# Nanobody design against a cyanobacterial L-dopachrome isomerase

## The starting interface

The target is L-dopachrome isomerase from Cyanophyceae, and the binder is a nanobody (VHH). All structures and outcomes here come from computational prediction rather than measurement, so real binding may differ.

Target sequence: MPLIKLQTPLKPEPAAVEALLKSLSAALAKQVGKLEAYVMTAFEGGIPMTFAGSGDPCCYVEIKIDTPTA

Starting nanobody: QVQLVETGGGSVQAGDSLTLSCAASERDSVILRMGWYRQVPGKEREPVAALMPFFGYTNYADSVEGRFTISRDNAKNTMYLRMSSLKPEDTAVYYCAAQAFNSRPGYLDYWGQGTQVTVSS

Predicted complex (target, then binder):
């Protein structure tokens, strides 16, 4: 089951999150050659994060894929 | 698949304005973060400005804050860098770059070919 999880310290509006998750679901399904019915997406916002020792807002994406298309 | 193409570079005088464009084409992908970088020959590429398309977040390097504005036209899938009050030290090759959902975590894996900006005193 393909999963994409996105984390950020930002607290975007729920509508922006929904739009992003829908876009990610469709893109991941096409990239791995699976029906979208098998795709899971998750969002976690408003968490403390750093990158390169900086507290500037960042975006981390984790993708778990159990079967590539070819 | 993400492809980025910069346009709008050129030669101008100090104090002038110039706007760069980065046309993005993304097929079966989602851009999470985009930005502008610049490089002077013999120096490392440095960040100029960045945005997160879905979240309304922008940031700027200290050297350009107040003079440059990054924006995005969602209908055209094009990012812009409006540069005003240009100085000779802004002379560089300017690159647009993007992080897509399938990029290495934290990395900007997609880069354009660059556009030259030259500011004469």
């Amino acid at each position: 089951m393909p999963l994409i999880k996105l984390q950020t310290p930002l607290k975007p509006e729920p509508a922006a999150v929904e739009a992003l998750l829908k876009s990610l679901s469709a893109a991941l399904a096409k990239q791995v050659g699976k029906l979208e019915a098998y795709v899971m997406t998750a969002f976690e916002g408003g968490i403390p994060m750093t990158f390169a020792g900086s507290g500037d807002p960042c975006c981390y994406v984790e993708i778990k894929i159990d079967t590539p298309t070819a | 698949q993400v492809q980025l193409v910069e346009t709008g570079g050129g030669s101008v005088q100090a104090g002038d304005s110039l706007t760069l464009s980065c046309a993005a084409s993304e097929r079966d992908s989602v851009i999470l973060r985009m930005g502008w970088y610049r490089q002077v020959p013999g120096k490392e590429r440095e960040p100029v400005a960045a945005l997160m398309p879905f979240f309304g977040y922008t940031n700027y390097a200290d050297s350009v804050e107040g003079r440059f504005t990054i924006s995005r036209d969602n209908a055209k899938n094009t990012m812009y860098l409006r540069m005003s009050s240009l100085k000779p030290e802004d002379t560089a090759v300017y690159y647009c770059a993007a992080q897509a959902f399938n990029s290495r975590p934290g990395y900007l894996d997609y880069w354009g070919q660059g556009t030259q900006v030259t500011v004469s005193s």

Residues are numbered sequentially along each chain, not by an antibody scheme.

The nanobody sits on a largely hydrophobic surface formed by a target helix, the neighboring strands and several loops. In CDR1, Asp28 forms a salt bridge with target Lys30, Val30 rests on the helix, and Leu32 reaches the strands. CDR2 lays Met52, Phe54, Phe55 and Tyr57 across the helix and loops, while CDR3 inserts Phe101 between helix and strands.

Each candidate carries one swap and is compared with the parent sequence, the best design up to that point.

## Between the helix and the strands

The first candidate changes phenylalanine 101 to arginine, replacing a ring that touches target Ile4, Leu24, Ala27, Leu28, Gln31 and Ile63. Against the parent sequence, predicted binding is weaker. No reliable bound arrangement emerges, probably because this greasy pocket offers nothing to offset a buried charge.

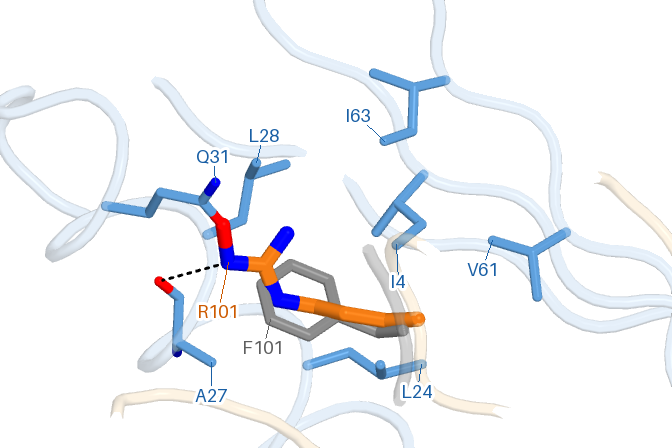
Phenylalanine 101 to arginine near target Ile4, Leu24, Leu28 and Ile63, with the old side chain gray, the new one orange and target residues blue. In every panel, a dashed line is a polar contact in that particular model; the text counts only contacts that most of the models share.

Next comes leucine 32 to asparagine, where the leucine contacts target Leu6 and Val61. This variant is predicted to underperform the parent sequence, and its position on the target is uncertain. Asparagine is similar in size, but its amide likely finds no hydrogen-bond partner among these nonpolar side chains.

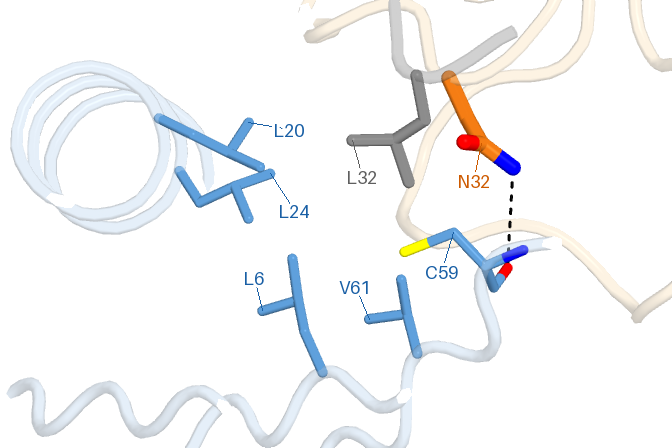
Leucine 32 to asparagine, with target Leu6, Leu20, Leu24 and Val61.

Phenylalanine 101 to histidine puts a different ring in the pocket lined by target Ile4, Leu24 and Ile63. Modelled binding is roughly preserved. Histidine keeps Ile4 and Leu24, loses the other packing and hydrogen-bonds to target Gln31, while binder Phe54 gains target Ala19 and Ser23. A compact, mostly neutral ring seems acceptable where arginine is not. The parent sequence keeps Phe101.

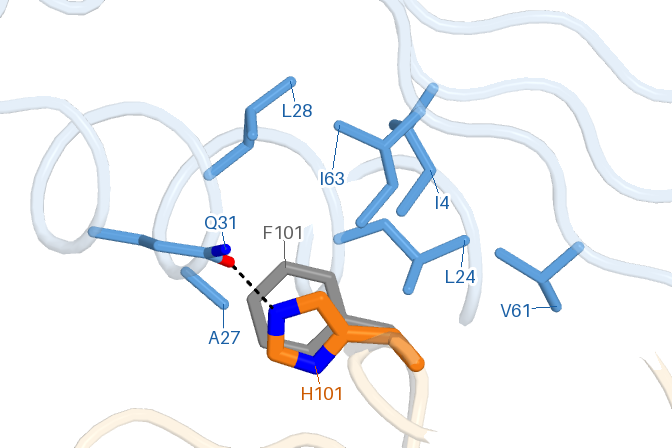
Phenylalanine 101 to histidine, with target Ile4, Leu24, Gln31 and Ile63.

## Around the target's loops

Tyrosine 57 to arginine alters a CDR2 residue lying on target Leu10 and Pro57. Relative to the parent sequence, computed binding persists about unchanged. Arginine touches the same pair, plausibly through its aliphatic stem, and binder Met52 shifts from target Cys58 to Cys59. The swap is not retained.

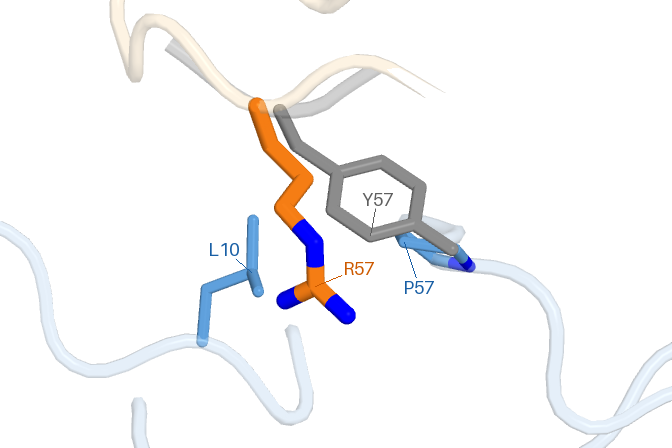
Tyrosine 57 to arginine, beside target Leu10 and Pro57.

Leucine 108 to tyrosine changes a CDR3 residue that has no stable contact with the target. After this swap, the nanobody is predicted to bind tighter. Tyr108 makes no stable contact either, but binder Phe55 gains target Cys59 and binder Pro105 gains target Phe51, while Leu32 and Met52 each lose a contact. The effect may be indirect, through the shape of CDR3. Tyr108 joins the parent sequence.

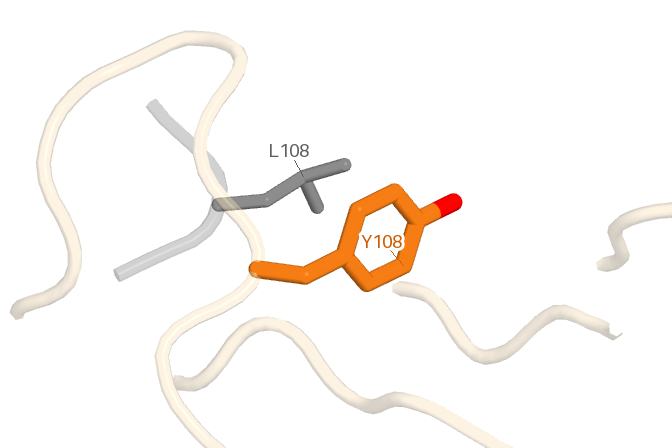
Leucine 108 to tyrosine, with no target residue close enough to draw.

Tyrosine 57 to phenylalanine removes the hydroxyl from the ring resting on target Leu10 and Pro57. The nanobody is now expected to bind less readily. Both contacts survive, but amid other rearrangements the two just gained by Phe55 and Pro105 disappear, as does the hydrogen bond from binder Asn102 to target Gln31. Since arginine is tolerated, a polar tip may matter here, although the local contacts do not show why. Tyr57 stays.

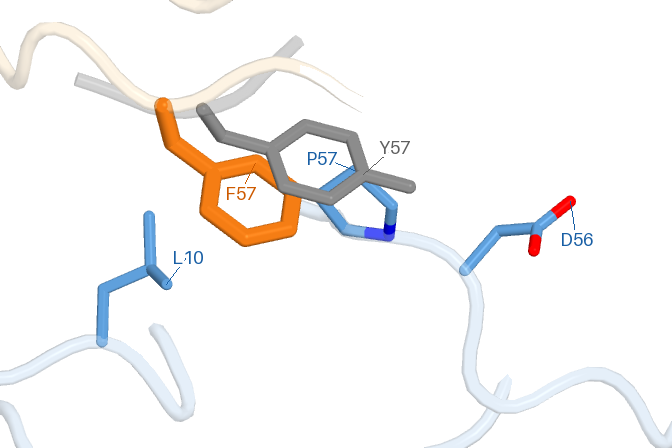
Tyrosine 57 to phenylalanine, with target Leu10, Asp56 and Pro57.

Proline 105 to tryptophan enlarges a CDR3 residue that touches only target Phe51 in the parent sequence. Predicted binding is stronger. The indole covers target Phe51, Cys58 and Cys59, and binder Leu32 regains target Leu6. The broad ring probably buries nonpolar surface beyond proline's reach. Trp105 is carried forward alongside Tyr108.

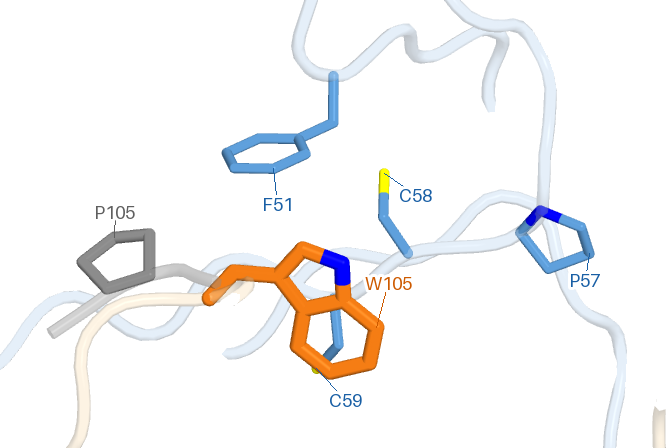
Proline 105 to tryptophan, with target Phe51, Cys58 and Cys59.

Phenylalanine 55 to tyrosine adds a hydroxyl to a ring surrounded by target Leu10, Pro12, Leu20, Phe43 and Cys59. The variant is predicted to underperform the parent sequence by a wide margin. The ring loses Leu20 and Cys59 and picks up target Thr8, while binder Leu32 and Phe54 each lose a contact. The enclosed hydrophobic pocket apparently cannot take the hydroxyl without displacing the ring, so Phe55 remains.

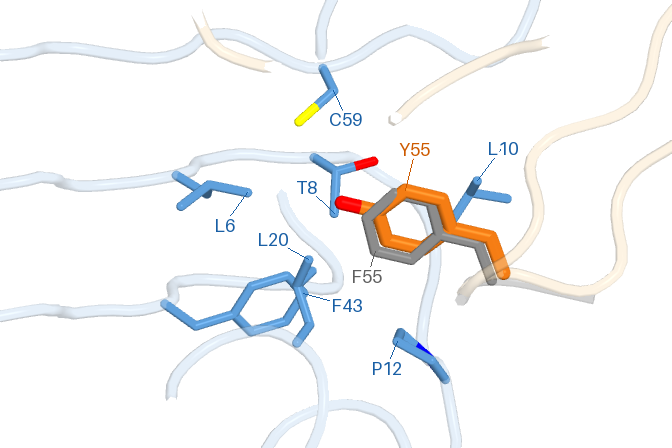
Phenylalanine 55 to tyrosine, with target Thr8, Leu10, Pro12, Leu20 and Phe43.

## CDR1 and CDR3 contacts

Leucine 32 to asparagine returns on the current parent sequence, where the leucine touches target Leu6. Modelled binding is severely impaired, and again no dependable placement is found. The added CDR3 packing does not seem to compensate for a polar group at this spot.

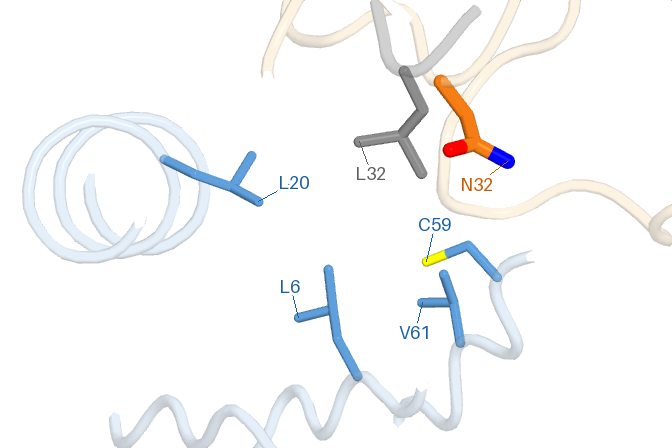
Leucine 32 to asparagine in the updated nanobody, with target Leu6, Leu20 and Val61.

Aspartate 28 to leucine replaces a residue that now lies against target Lys30 and shares a backbone hydrogen bond with target Gln31. Computed binding deteriorates. Leucine holds no lasting contact, and binder Phe101 also loses Gln31. An acidic group likely suits the lysine at this end of the helix better than a hydrocarbon does. Asp28 is kept.

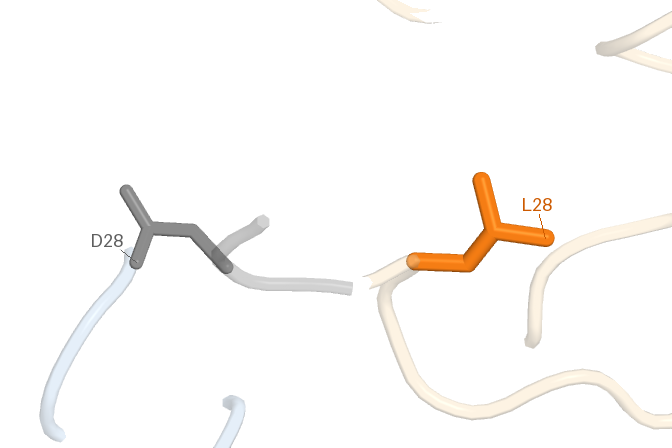
Aspartate 28 to leucine, with the old binder overlaid on the new pose and no target residue close enough to draw.

Asparagine 102 to serine shortens a side chain that by now only grazes target Gln31 and Ile63. In the prediction, the nanobody likely binds as before. Serine makes no consistent contact, suggesting that the asparagine contributes little. The parent sequence is unchanged.

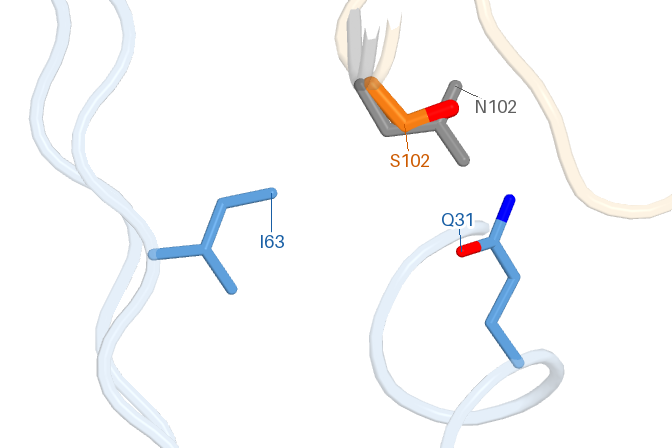
Asparagine 102 to serine, near target Gln31 and Ile63.

Glycine 106 to leucine adds a side chain where the binder just brushes target Phe51. The nanobody is expected to bind less readily. Leucine does settle against Phe51, so the contacts do not explain the loss. The loop may need glycine's backbone freedom next to Trp105, and Gly106 stays.

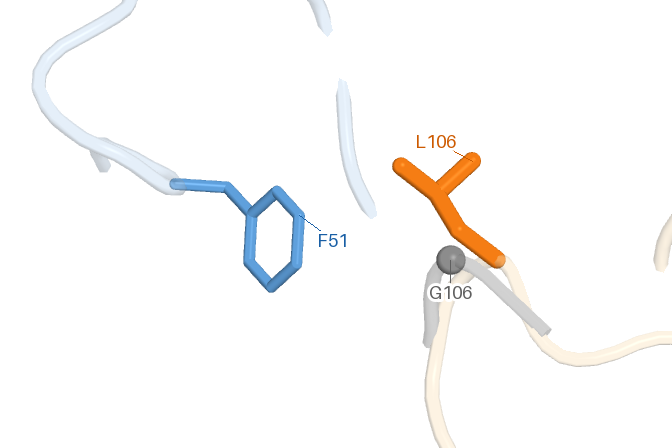
Glycine 106 to leucine, beside target Phe51.

## Along the helix and beneath it

Phenylalanine 54 to leucine changes a CDR2 residue spanning target Ala19 and Leu20. Compared with the parent sequence, predicted binding is weaker. Leucine keeps only Leu20, probably because it covers less of the helix than a flat ring does.

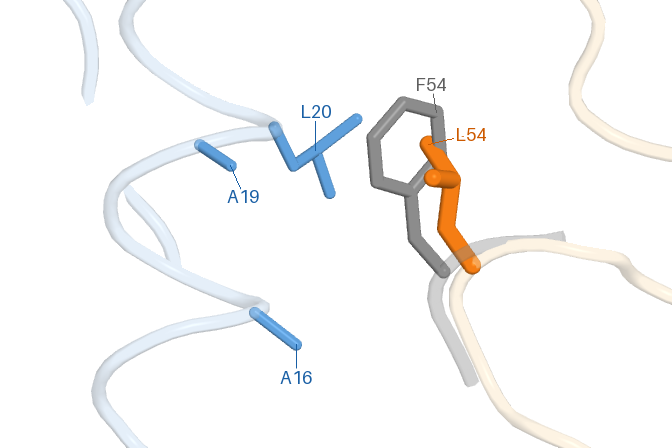
Phenylalanine 54 to leucine, with target Ala16, Ala19 and Leu20.

Phenylalanine 54 to tyrosine adds a hydroxyl to that same ring over target Ala19 and Leu20. The variant's modelled binding parallels that of the parent sequence. Both contacts remain, though binder Leu32 loses target Leu6. Unlike position 55, this site seems open enough for a hydroxyl. Neither swap at 54 is adopted.

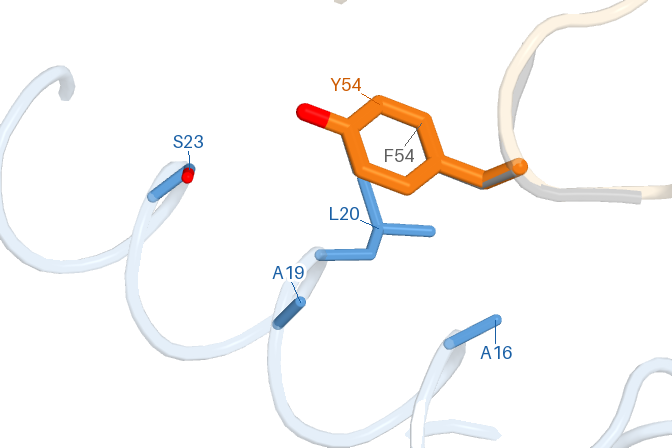
Phenylalanine 54 to tyrosine, with target Ala19, Leu20 and Ser23.

Leucine 32 to tryptophan places a large aromatic at the contact with target Leu6. Predicted binding is greatly impaired, and the complex has no trustworthy pose. The indole is probably too bulky. Together with the asparagine results, this suggests that both size and polarity are restricted, and Leu32 remains.

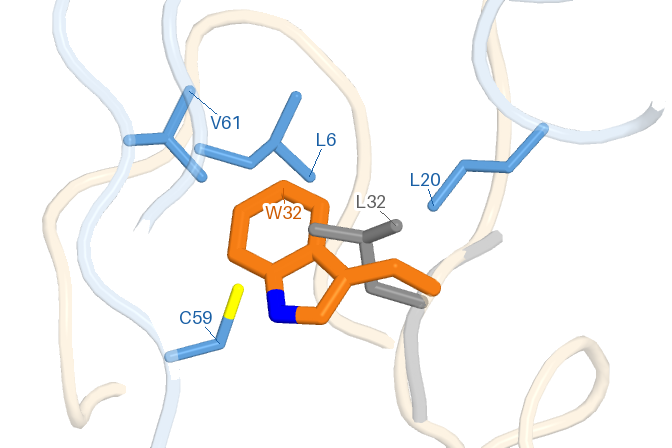
Leucine 32 to tryptophan, with target Leu6, Leu20, Cys59 and Val61.

Asparagine 102 to leucine replaces the amide that skims target Gln31 and Ile63. Relative to the parent sequence, computed binding improves. Leucine sits against Gln31, and binder Met52 gains target Leu10, although that contact also appears in several weaker candidates. Leucine plausibly covers the glutamine's methylene groups better than asparagine or serine can. The swap is retained.

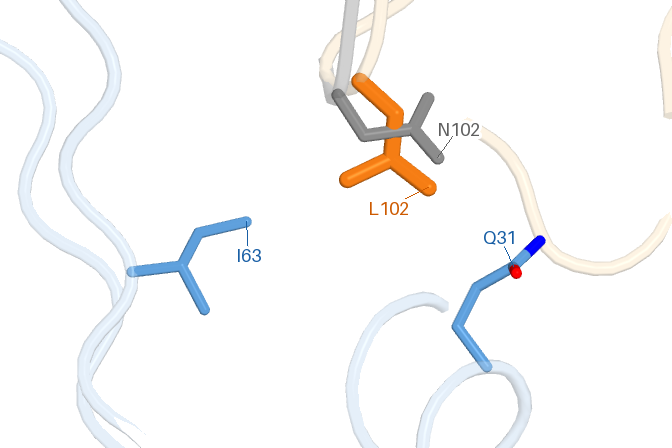
Asparagine 102 to leucine, with target Gln31 and Ile63.

## The resulting design

The best design combines leucine 108 to tyrosine, proline 105 to tryptophan and asparagine 102 to leucine, all in CDR3. It is predicted to bind far better than the starting nanobody, with moderate confidence in the modelled interface.

Final nanobody: QVQLVETGGGSVQAGDSLTLSCAASERDSVILRMGWYRQVPGKEREPVAALMPFFGYTNYADSVEGRFTISRDNAKNTMYLRMSSLKPEDTAVYYCAAQAFLSRWGYYDYWGQGTQVTVSS

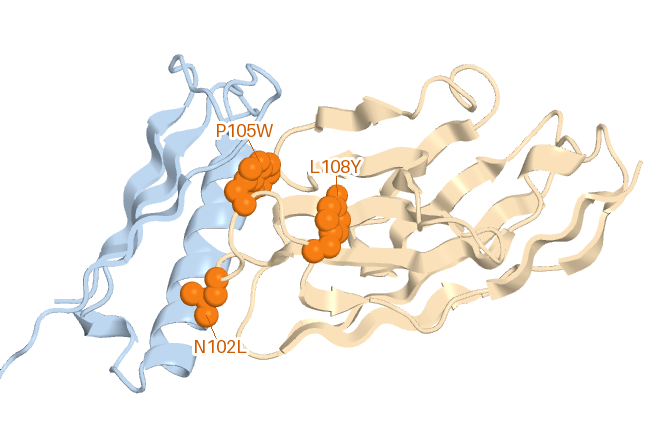
The final complex, with the target pale blue, the binder pale orange and side chains that differ from the start as orange spheres.

## What the target wants

The predictions favor a hydrophobic core built on three binder positions: phenylalanine at 55 in the pocket around target Leu20 and Phe43, a medium-sized aliphatic at 32 against target Leu6, and phenylalanine or histidine at 101 between helix and strands.

Around that core, they favor an aromatic at 54 over the helix, tryptophan at 105 across target Phe51, Cys58 and Cys59, and leucine at 102 against target Gln31. Aspartate suits 28, near target Lys30, and a long side chain with a polar tip suits 57. Tyrosine at 108 appears to help indirectly.

The changes predicted to cost most are a hydroxyl at 55 and a polar or bulky residue at 32. The predictions also argue against arginine at 101, phenylalanine at 57, and leucine at 28, 54 or 106. Added hydrophobicity is favored only where the target surface and the binder's loops can accommodate it.